# Recognizing a mixed polar and nonpolar surface on a YbjN domain

A β-sheet poses an awkward problem for a helical binder when its nonpolar side chains lie among polar ones. The binder must cover the former without depriving the latter of hydrogen bonds. Such was the site on this YbjN domain-containing protein from Geobacteraceae, approached with an 87-residue minibinder.

Target sequence: MAQNALAFEEYLKSQEISLEKNTHEDNTMYVIRDNLEEVGPVSLMALFNDSDRYVTLICYKYFAFPAEKKPAVLEMINTLNAEYTMVKYVETGNALSIQIVVPFHDNFSSEVIVDMVALIFRAMKEEHPRLLKVVQ

Starting binder: SEEADNAGLTPEDRAEVAEGEELVEEIRQVLKEAGKNVDAEVVAEVEAKLEKLDAIVMKYAKSGSDRVERLAILLAFLPWVFRQAQQ

Predicted starting complex, target first:
């Protein structure tokens, strides 16, 4: 298991936050669940590989939309991606994911990861009405 | 529990969900065997299996089944693992 994944797991346990863990060889995924006001239940995935050089944070396919609305949704996420420094909205099929990739060298910080989780959740909450308007 | 695992699923639905679970194991095995040698045939096989898995997850997304929720989580994880192997 990667050194940064272990540090993250230990930190969250110290904060009394429960984790689900999935592995494939040297790759580890943690799932952090929450219920966001107006958005509802969400699952954030924190992805670690053996390099320990970055962490991928993603809420996969959290916002579905009808296929006929895809052009308007693509225009909206281009606008959102231009407005956010750290956050990336990605379309897959007829759904949106939101993600941040956090690079590290020798300076892994679980608190930075938690701060970026909070940023993703805040963006999800703040932009939800705009996304709903696009798909209406 | 068995009830949470199969919530919202008919017996025929459970067979299709089981095929999704088999696809996960097949993808894991393909990636394990390929290691760093991810050629075009491996890419095509993994992408085809991921597409089938995605269709199953989307079909049963509203079932409330814990099995389907676990597949949805793995559907996010395995494509990411696959991209790591290609780098």
């Amino acid at each position: 298991m990667a050194q940064n994944a272990l540090a993250f797991e230990e930190y969250l346990k110290s904060q009394e936050i429960s984790l689900e863990k999935n592995t494939h060889e040297d790759n580890t995924m943690y799932v952090i669940r929450d219920n966001l006001e107006e958005v509802g239940p969400v699952s954030l995935m924190a992805l670690f590989n053996d390099s320990d050089r970055y962490v991928t944070l993603i809420c996969y396919k959290y916002f579905a939309f009808p296929a006929e609305k895809k052009p308007a949704v693509l225009e909206m996420i281009n606008t959102l991606n231009a407005e956010y420094t750290m956050v990336k909205y990605v379309e897959t099929g007829n759904a949106l994911s939101i993600q941040i990739v956090v690079p590290f060298h020798d300076n892994f910080s679980s608190e930075v990861i938690v701060d970026m989780v909070a940023l993703i959740f805040r963006a999800m909450k703040e932009e939800h009405p705009r996304l709903l308007k696009v798909v209406q | 529990s068995e009830e949470a695992d199969n919530a919202g699923l008919t017996p025929e639905d459970r067979a299709e969900v089981a095929e999704g679970e088999e696809l996960v194991e097949e993808i894991r095995q393909v990636l394990k065997e390929a290691g760093k040698n991810v050629d075009a045939e491996v890419v095509a096989e993994v992408e085809a299996k991921l597409e089938k898995l995605d269709a199953i997850v989307m079909k049963y997304a509203k079932s409330g089944s814990d099995r389907v929720e676990r597949l949805a989580i793995l559907l996010a994880f395995l494509p990411w693992v696959f991209r790591q192997a290609q780098q």

All structures and binding changes described here were predicted by computation, not observed. Each design was compared with its parent, the best design up to that point, and all substitutions were in the binder.

## 1. Glu69→Met

Glu69, in helix 4, had no steady contact with the target. In a word, the prediction was worse, and by far. No reliable pose emerged, and the starting contacts did not explain the loss. The parent was kept.

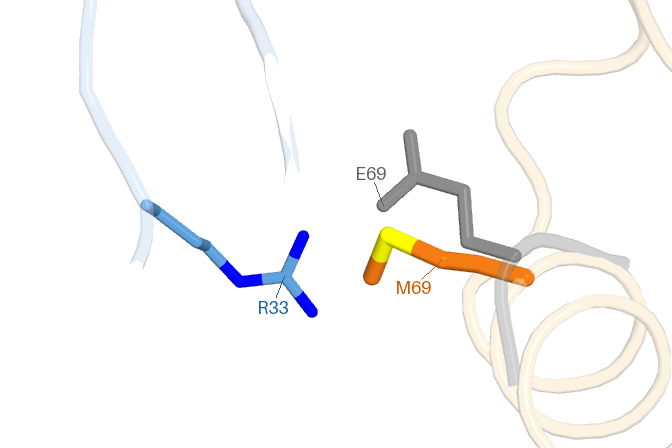
Glu69→Met near target Arg33, with the old side chain gray, the new one orange and the target blue. In every panel, a dashed line is a polar contact in that particular model; the description keeps to bonds found in a majority of the models.

## 2. Lys62→Arg + Glu69→Met + Ala76→Gly

Loop residue Lys62 and Glu69 lacked steady contacts, while Ala76 rested against target Met45 and Tyr60. The combination was expected to weaken the complex and was dropped. Its pose was uncertain. Met69, already costly alone, was the likeliest cause.

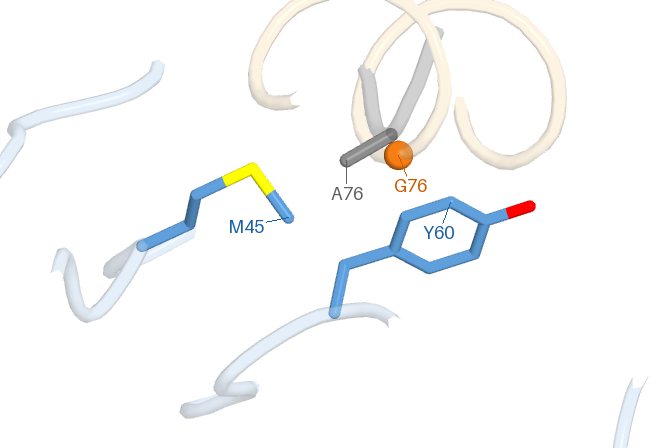
Ala76→Gly with target Met45 and Tyr60.

## 3. Met58→Phe + Ala76→Arg + Phe77→Thr

Met58, in helix 3, made no lasting contact. Ala76 met target Met45 and Tyr60, and Phe77 lay against target Asn22, Thr23, His24, Asn27, Met29 and Leu47. Placed in the parent, these substitutions severely impaired predicted binding, leaving no dependable pose. Threonine probably could not fill the ring's space, and arginine may have crowded its neighbors. None was retained.

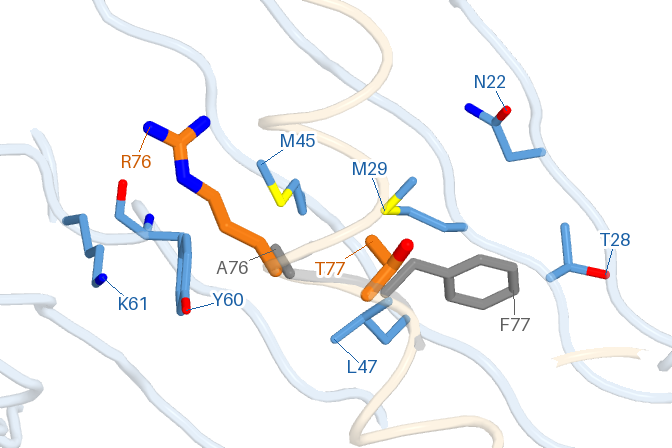
Phe77→Thr and Ala76→Arg laid onto the parent's pose, near target Met29, Met45, Leu47 and Tyr60.

## 4. Met58→Glu + Leu75→Tyr + Trp80→Val

Met58 had no steady partner, Leu75 grazed target Tyr60, and Trp80 covered target Asn27, Leu47, Phe48 and Asn49. This sequence was predicted to bind much more loosely and was discarded. It could not be placed with confidence. Losing the broad indole surface was a plausible cause, though not an isolated one.

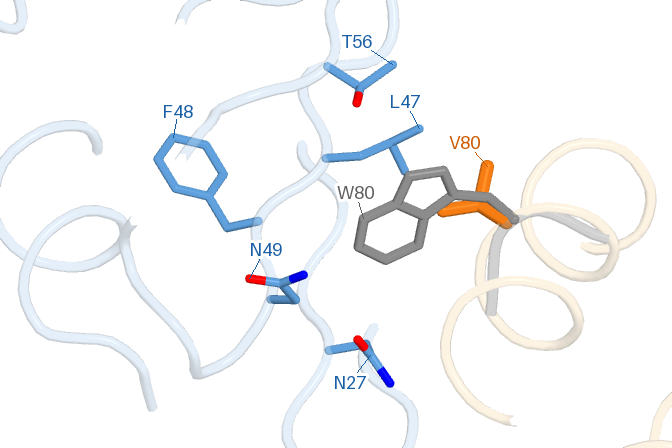
Trp80→Val laid onto the parent's pose, near target Asn27, Leu47, Phe48 and Asn49.

## 5. Arg28→Lys + Ala76→Gly + Trp80→Phe

Arg28, in helix 2, lay against target His24 and hydrogen-bonded to it and to the Thr23 backbone. Ala76 touched target Met45 and Tyr60, and Trp80 covered target Asn27 and Leu47 through Asn49. The set appeared roughly neutral for predicted binding, so the parent stayed.

Lys28 still met target His24, with a backbone hydrogen bond, while Gly76 only brushed alanine's former partners. Phe80 lost target Asn49, and binder Gln84 gained contact with target Asn27. Retaining the positive charge and an aromatic ring may have preserved the fit, or gains and losses may have cancelled.

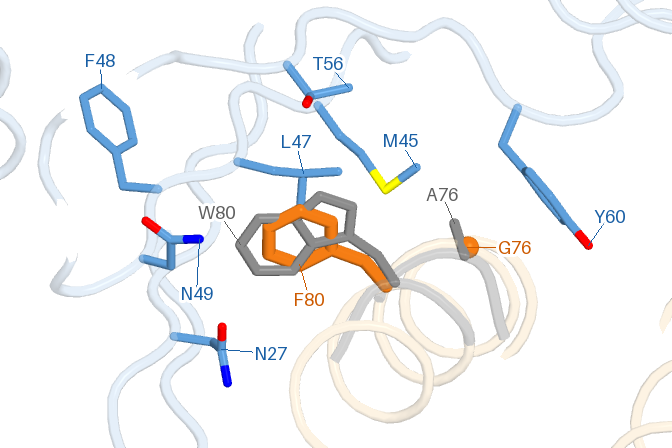
Trp80→Phe and Ala76→Gly with target Asn27, Met45, Leu47, Phe48 and Tyr60.

## 6. Gln84→Pro

Gln84, near the end of helix 4, hydrogen-bonded to target Asn49 and Tyr54. The computed verdict was plainly worse, and no trustworthy pose was found. Proline lacks glutamine's amide and tends to disrupt helices, and either could account for the decline. Glutamine remained.

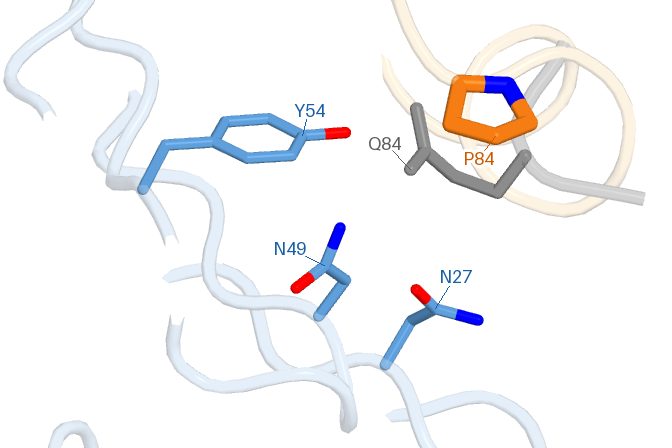
Gln84→Pro with target Asn27, Asn49 and Tyr54.

## 7. Arg28→Asn + Ala76→Gly + Gln84→Arg

Arg28 bonded to target Thr23 and His24, Ala76 adjoined target Met45 and Tyr60, and Gln84 bonded to target Asn49 and Tyr54. The substitutions were expected to weaken the complex greatly and were set aside. The binder's position became uncertain. Asparagine may have been too short to replace arginine, while Arg84 offered no side-chain hydrogen-bond acceptor.

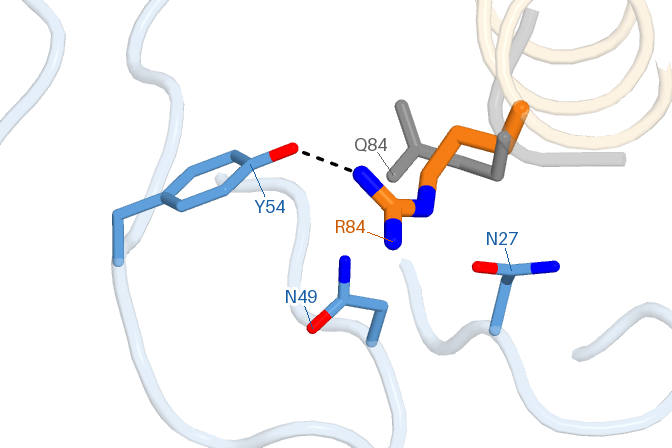
Gln84→Arg with target Asn27, Asn49 and Tyr54.

## 8. Lys32→Tyr + Trp80→Phe + Val81→Tyr

Lys32 skimmed target Glu25, Trp80 covered target Asn27 and Leu47 through Asn49, and Val81 met target His24 and Asn27. Introduced together, the three rings sharply impaired modelled binding, gave no credible pose and were rejected. Phe80 had been accommodated in design 5, so suspicion fell mainly on the bulky tyrosines.

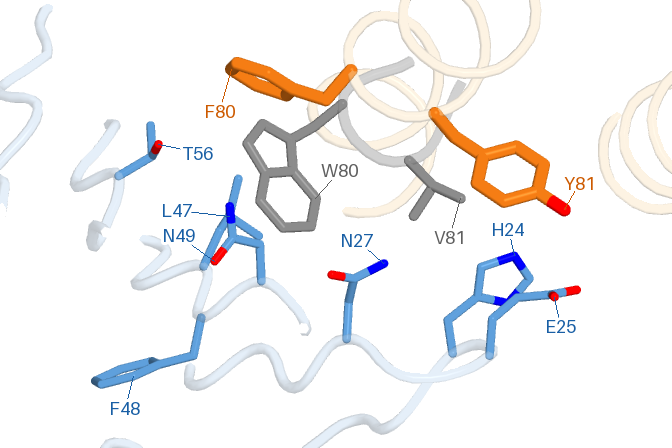
Trp80→Phe and Val81→Tyr with target His24, Glu25, Asn27 and Leu47.

## 9. Ala76→Gly

Alanine's methyl group sat against target Met45 and Tyr60. The glycine sequence was predicted to bind more tightly and became the parent. Gly76 made only glancing contact with those residues, so added burial was not the explanation. Removing the methyl may have let the helix settle better, despite glycine's low helix propensity. In hindsight, the accompanying substitutions had probably masked this benefit in designs 2, 5 and 7.

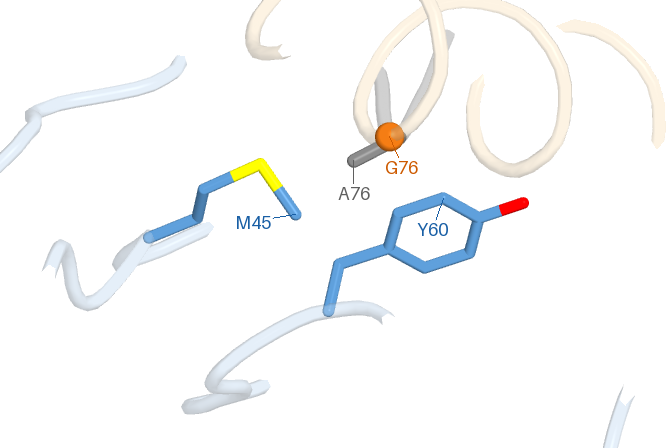
Ala76→Gly beside target Met45 and Tyr60.

## 10. Met58→Glu

Met58 had no persistent contact with the target. Its replacement seemed neutral for computed binding and was not adopted. Glu58 found no partner either, suggesting that the position lay outside the interface.

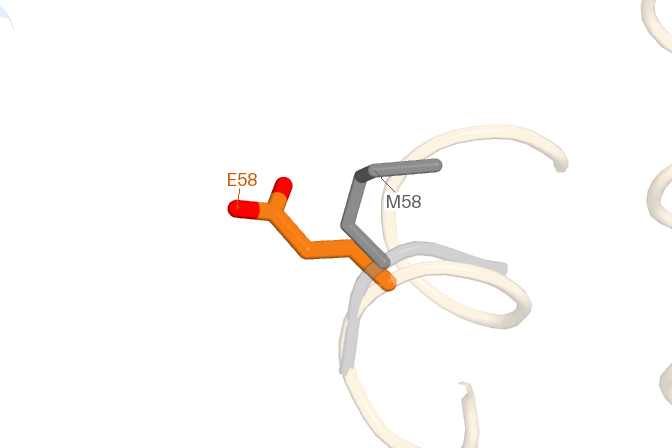
Met58→Glu, with no target residue close enough to draw.

## 11. Arg28→Ala + Lys32→Met + Glu69→Ser

In the current parent, Arg28 bonded to target Thr23 and His24, Lys32 lay against target Glu25, and Glu69 formed a salt bridge with target Arg33. The prediction came out far worse, with no convincing pose. Three charged contact residues had gone at once, so the blame could not be divided. The parent stood.

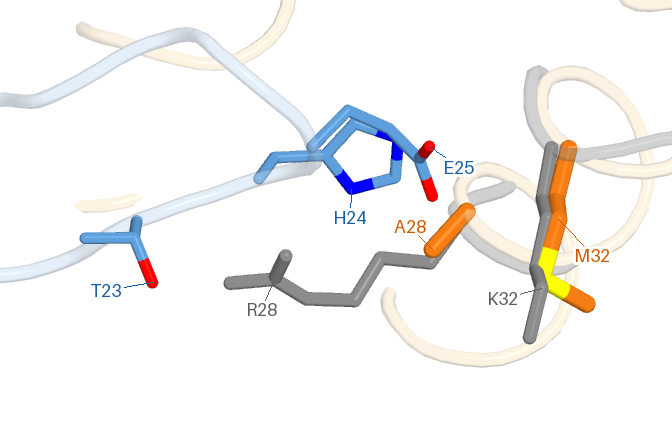
Arg28→Ala and Lys32→Met laid onto the parent's pose, near target Thr23, His24 and Glu25.

## 12. Glu69→Leu

Glu69 was paired with target Arg33. Leucine was expected to weaken the complex severely and was not kept. No reliable pose remained. Like methionine in design 1, it offered no charge to the nearby arginine, suggesting that the carboxylate mattered even before a steady bridge appeared.

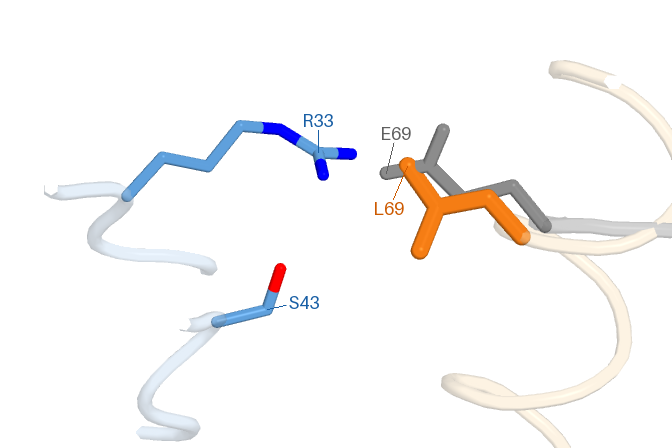
Glu69→Leu with target Arg33 and Ser43.

## 13. Ala18→Glu + Met58→Glu + Pro79→Ile

None of these residues, in helices 2, 3 and 4 respectively, had steadily touched the target. Placed in the parent, the substitutions greatly boosted predicted binding, and all three were carried forward.

Ile79 settled against target Tyr60, while neither glutamate made lasting contact. Binder Arg28 gained a hydrogen bond to target Asn22, Glu69 gained one to target Ser43, and Ile73 also reached that serine. Replacing proline may have regularized helix 4 while adding nonpolar surface. Glu58 had been neutral alone, but the effects of Ile79 and Glu18 were not separated.

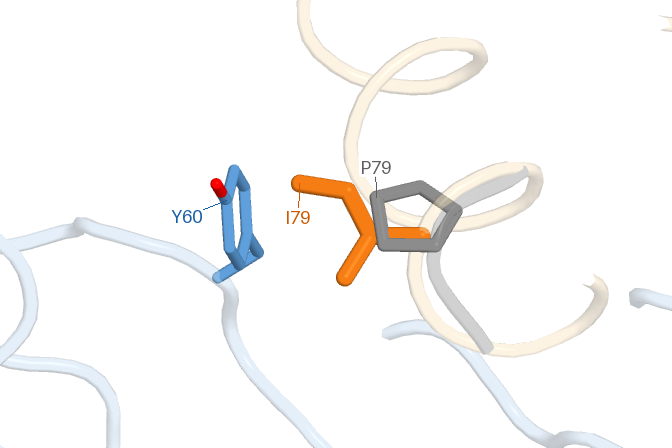
Pro79→Ile with target Tyr60.

## 14. Arg28→Leu + Phe77→Gln + Ile79→Trp

Arg28 bonded to target Asn22, Thr23 and His24, Phe77 occupied the patch around target Met29 and Leu47, and Ile79 met target Tyr60. This sequence was predicted to bind far more loosely and was abandoned. Its placement was unresolved. Leucine could not supply arginine's hydrogen bonds, glutamine probably replaced the ring poorly, and tryptophan may have been too large.

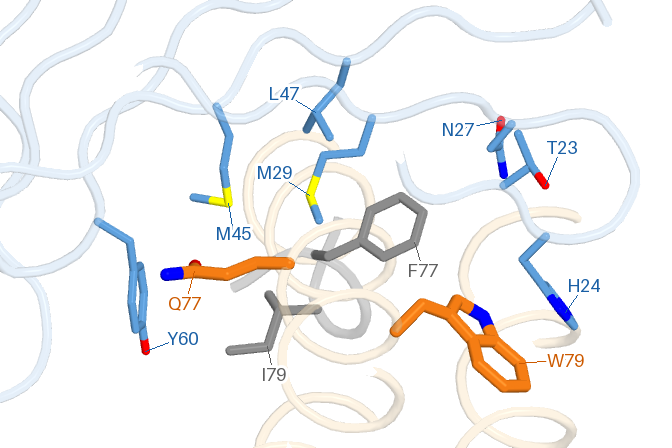
Phe77→Gln and Ile79→Trp with target His24, Met29, Leu47 and Tyr60.

## 15. Ile73→Gln + Leu74→Gln + Val81→Phe

Ile73 covered target Met29, Val31 and Ser43, Leu74 brushed target Asn22 and Met29, and Val81 met target His24 and Asn27. The set appeared to hurt predicted binding badly and was dropped.

Gln73 retained only target Val31. Gln74 bonded to target Asn22, while binder Arg28 lost its bond there. Phe81 added target Glu25, and binder Trp80 gained a hydrogen bond to target Thr56. These gains apparently could not offset lost nonpolar coverage or possible crowding at position 81.

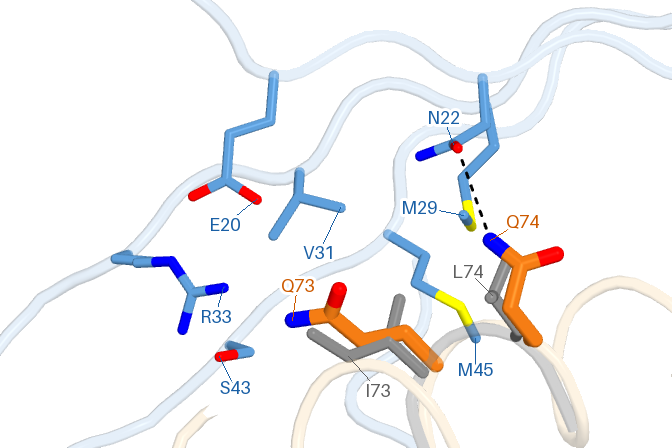
Ile73→Gln and Leu74→Gln with target Asn22, Met29, Val31 and Ser43.

## 16. Arg28→Lys + Ile73→Leu + Leu75→His

Arg28 bonded to target Asn22, Thr23 and His24, Ile73 covered target Met29, Val31 and Ser43, and Leu75 lay against target Tyr60. In a word, the prediction was neutral, and the parent stayed.

Lys28 touched target His24 without hydrogen bonds, Leu73 traded target Met29 for Met45, and His75 both touched and hydrogen-bonded to target Tyr60. Binder Phe77 lost target Asn22, and Ile79 lost target Tyr60. The exchanges may have balanced.

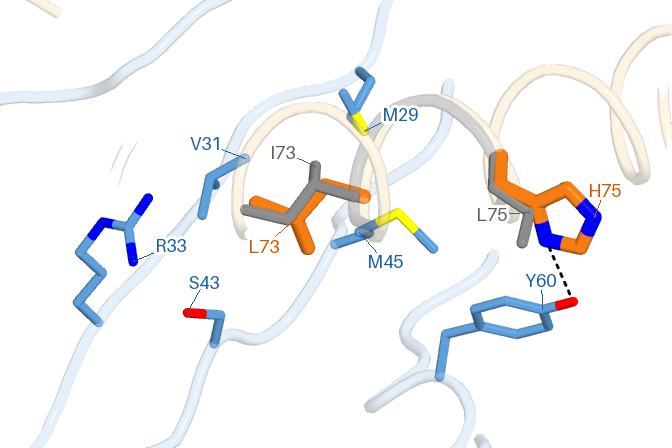
Ile73→Leu and Leu75→His with target Met29, Val31, Met45 and Tyr60.

## 17. Glu58→Met

Glu58 had no steady partner on the target. Restoring methionine was expected to leave the complex essentially unchanged, and glutamate was kept. Met58 made no lasting contact either, reinforcing the inference that this position contributed little to design 13.

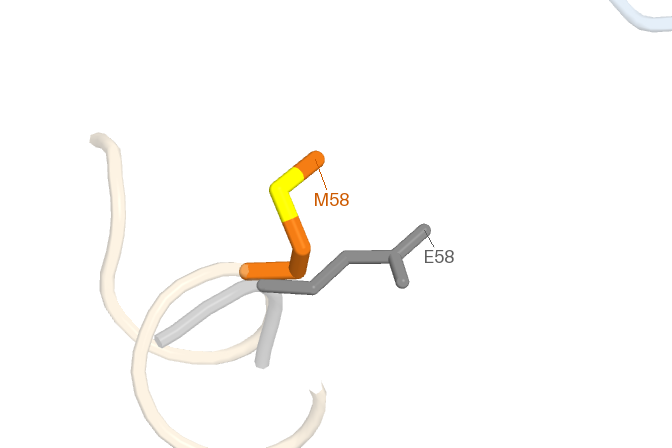
Glu58→Met, with no target residue near enough to show.

## 18. Phe77→Tyr

Phe77 nestled among target Asn22, Thr23, His24, Asn27, Met29 and Leu47. Adding a hydroxyl impaired modelled binding, so phenylalanine remained. Tyr77 hydrogen-bonded to the backbone of target His24 and Asn27, but lost close packing with Thr23 and Asn27, and binder Arg28 lost its bond to target His24. The new bonds probably did not repay the cost of desolvating the hydroxyl and disturbing its neighbors.

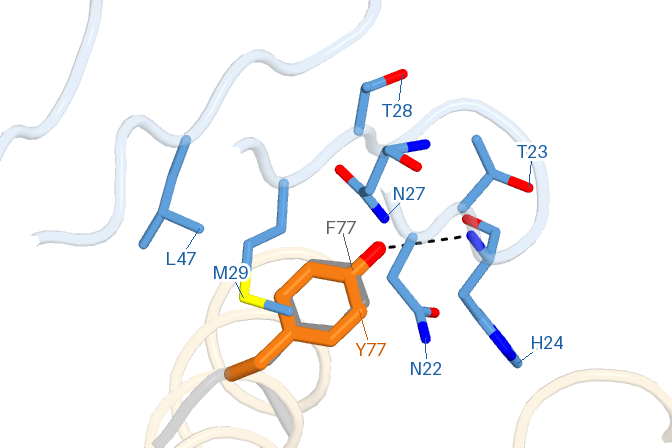
Phe77→Tyr with target His24, Asn27, Met29 and Leu47.

## 19. Lys62→Arg

Lys62 sat in a loop without steady target contact. The arginine sequence was predicted to bind about as tightly and was not adopted. Arg62 kept the charge and likewise engaged nothing, which probably explained the tolerance.

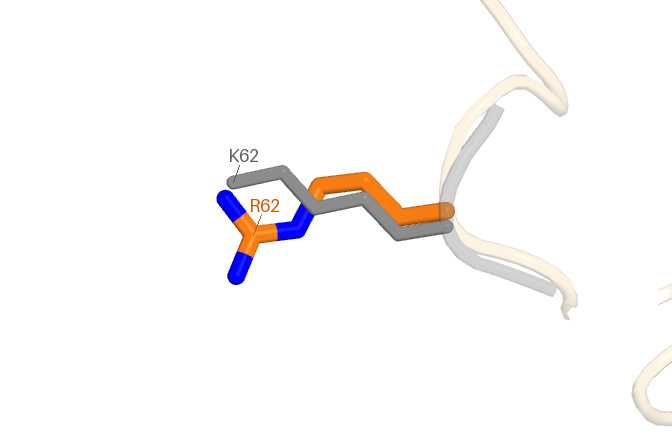
Lys62→Arg, with no target residue within drawing range.

## What the predictions favored

The best overall was design 13, carrying Ala18→Glu + Met58→Glu + Ala76→Gly + Pro79→Ile. It had a confidently modelled interface and was predicted to bind far better than the starting binder.

Final binder: SEEADNAGLTPEDRAEVEEGEELVEEIRQVLKEAGKNVDAEVVAEVEAKLEKLDAIVEKYAKSGSDRVERLAILLGFLIWVFRQAQQ

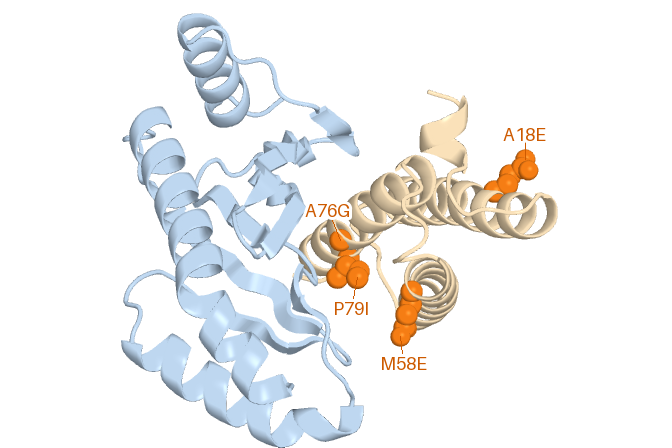
The final complex, with the target pale blue, the binder pale orange and the substituted side chains as orange spheres.

Helix 4 carried most of the interface. The predictions favored phenylalanine at binder position 77 against target Met29 and Leu47, an aromatic ring at 80, and an aliphatic side chain at 73 over target Val31. They preferred glycine to alanine at 76 and supported isoleucine, rather than proline, at 79 beside target Tyr60, although that substitution was never tested alone.

Around this core, they favored Glu69 facing target Arg33, a long cationic side chain at 28 beside target His24, and Gln84 bonding to target Asn49 and Tyr54. Binder Asp54 also paired with target Lys61 but was never varied, while positions 58 and 62 tolerated the single substitutions tried.

The predictions argued against nonpolar residues at 69, polar ones at 77 and proline at 84. Less certainly, because other substitutions accompanied them, they disfavored glutamine at 73 and large rings at 81. Extra hydrogen bonds did not improve predicted binding when they came at the expense of the existing fit.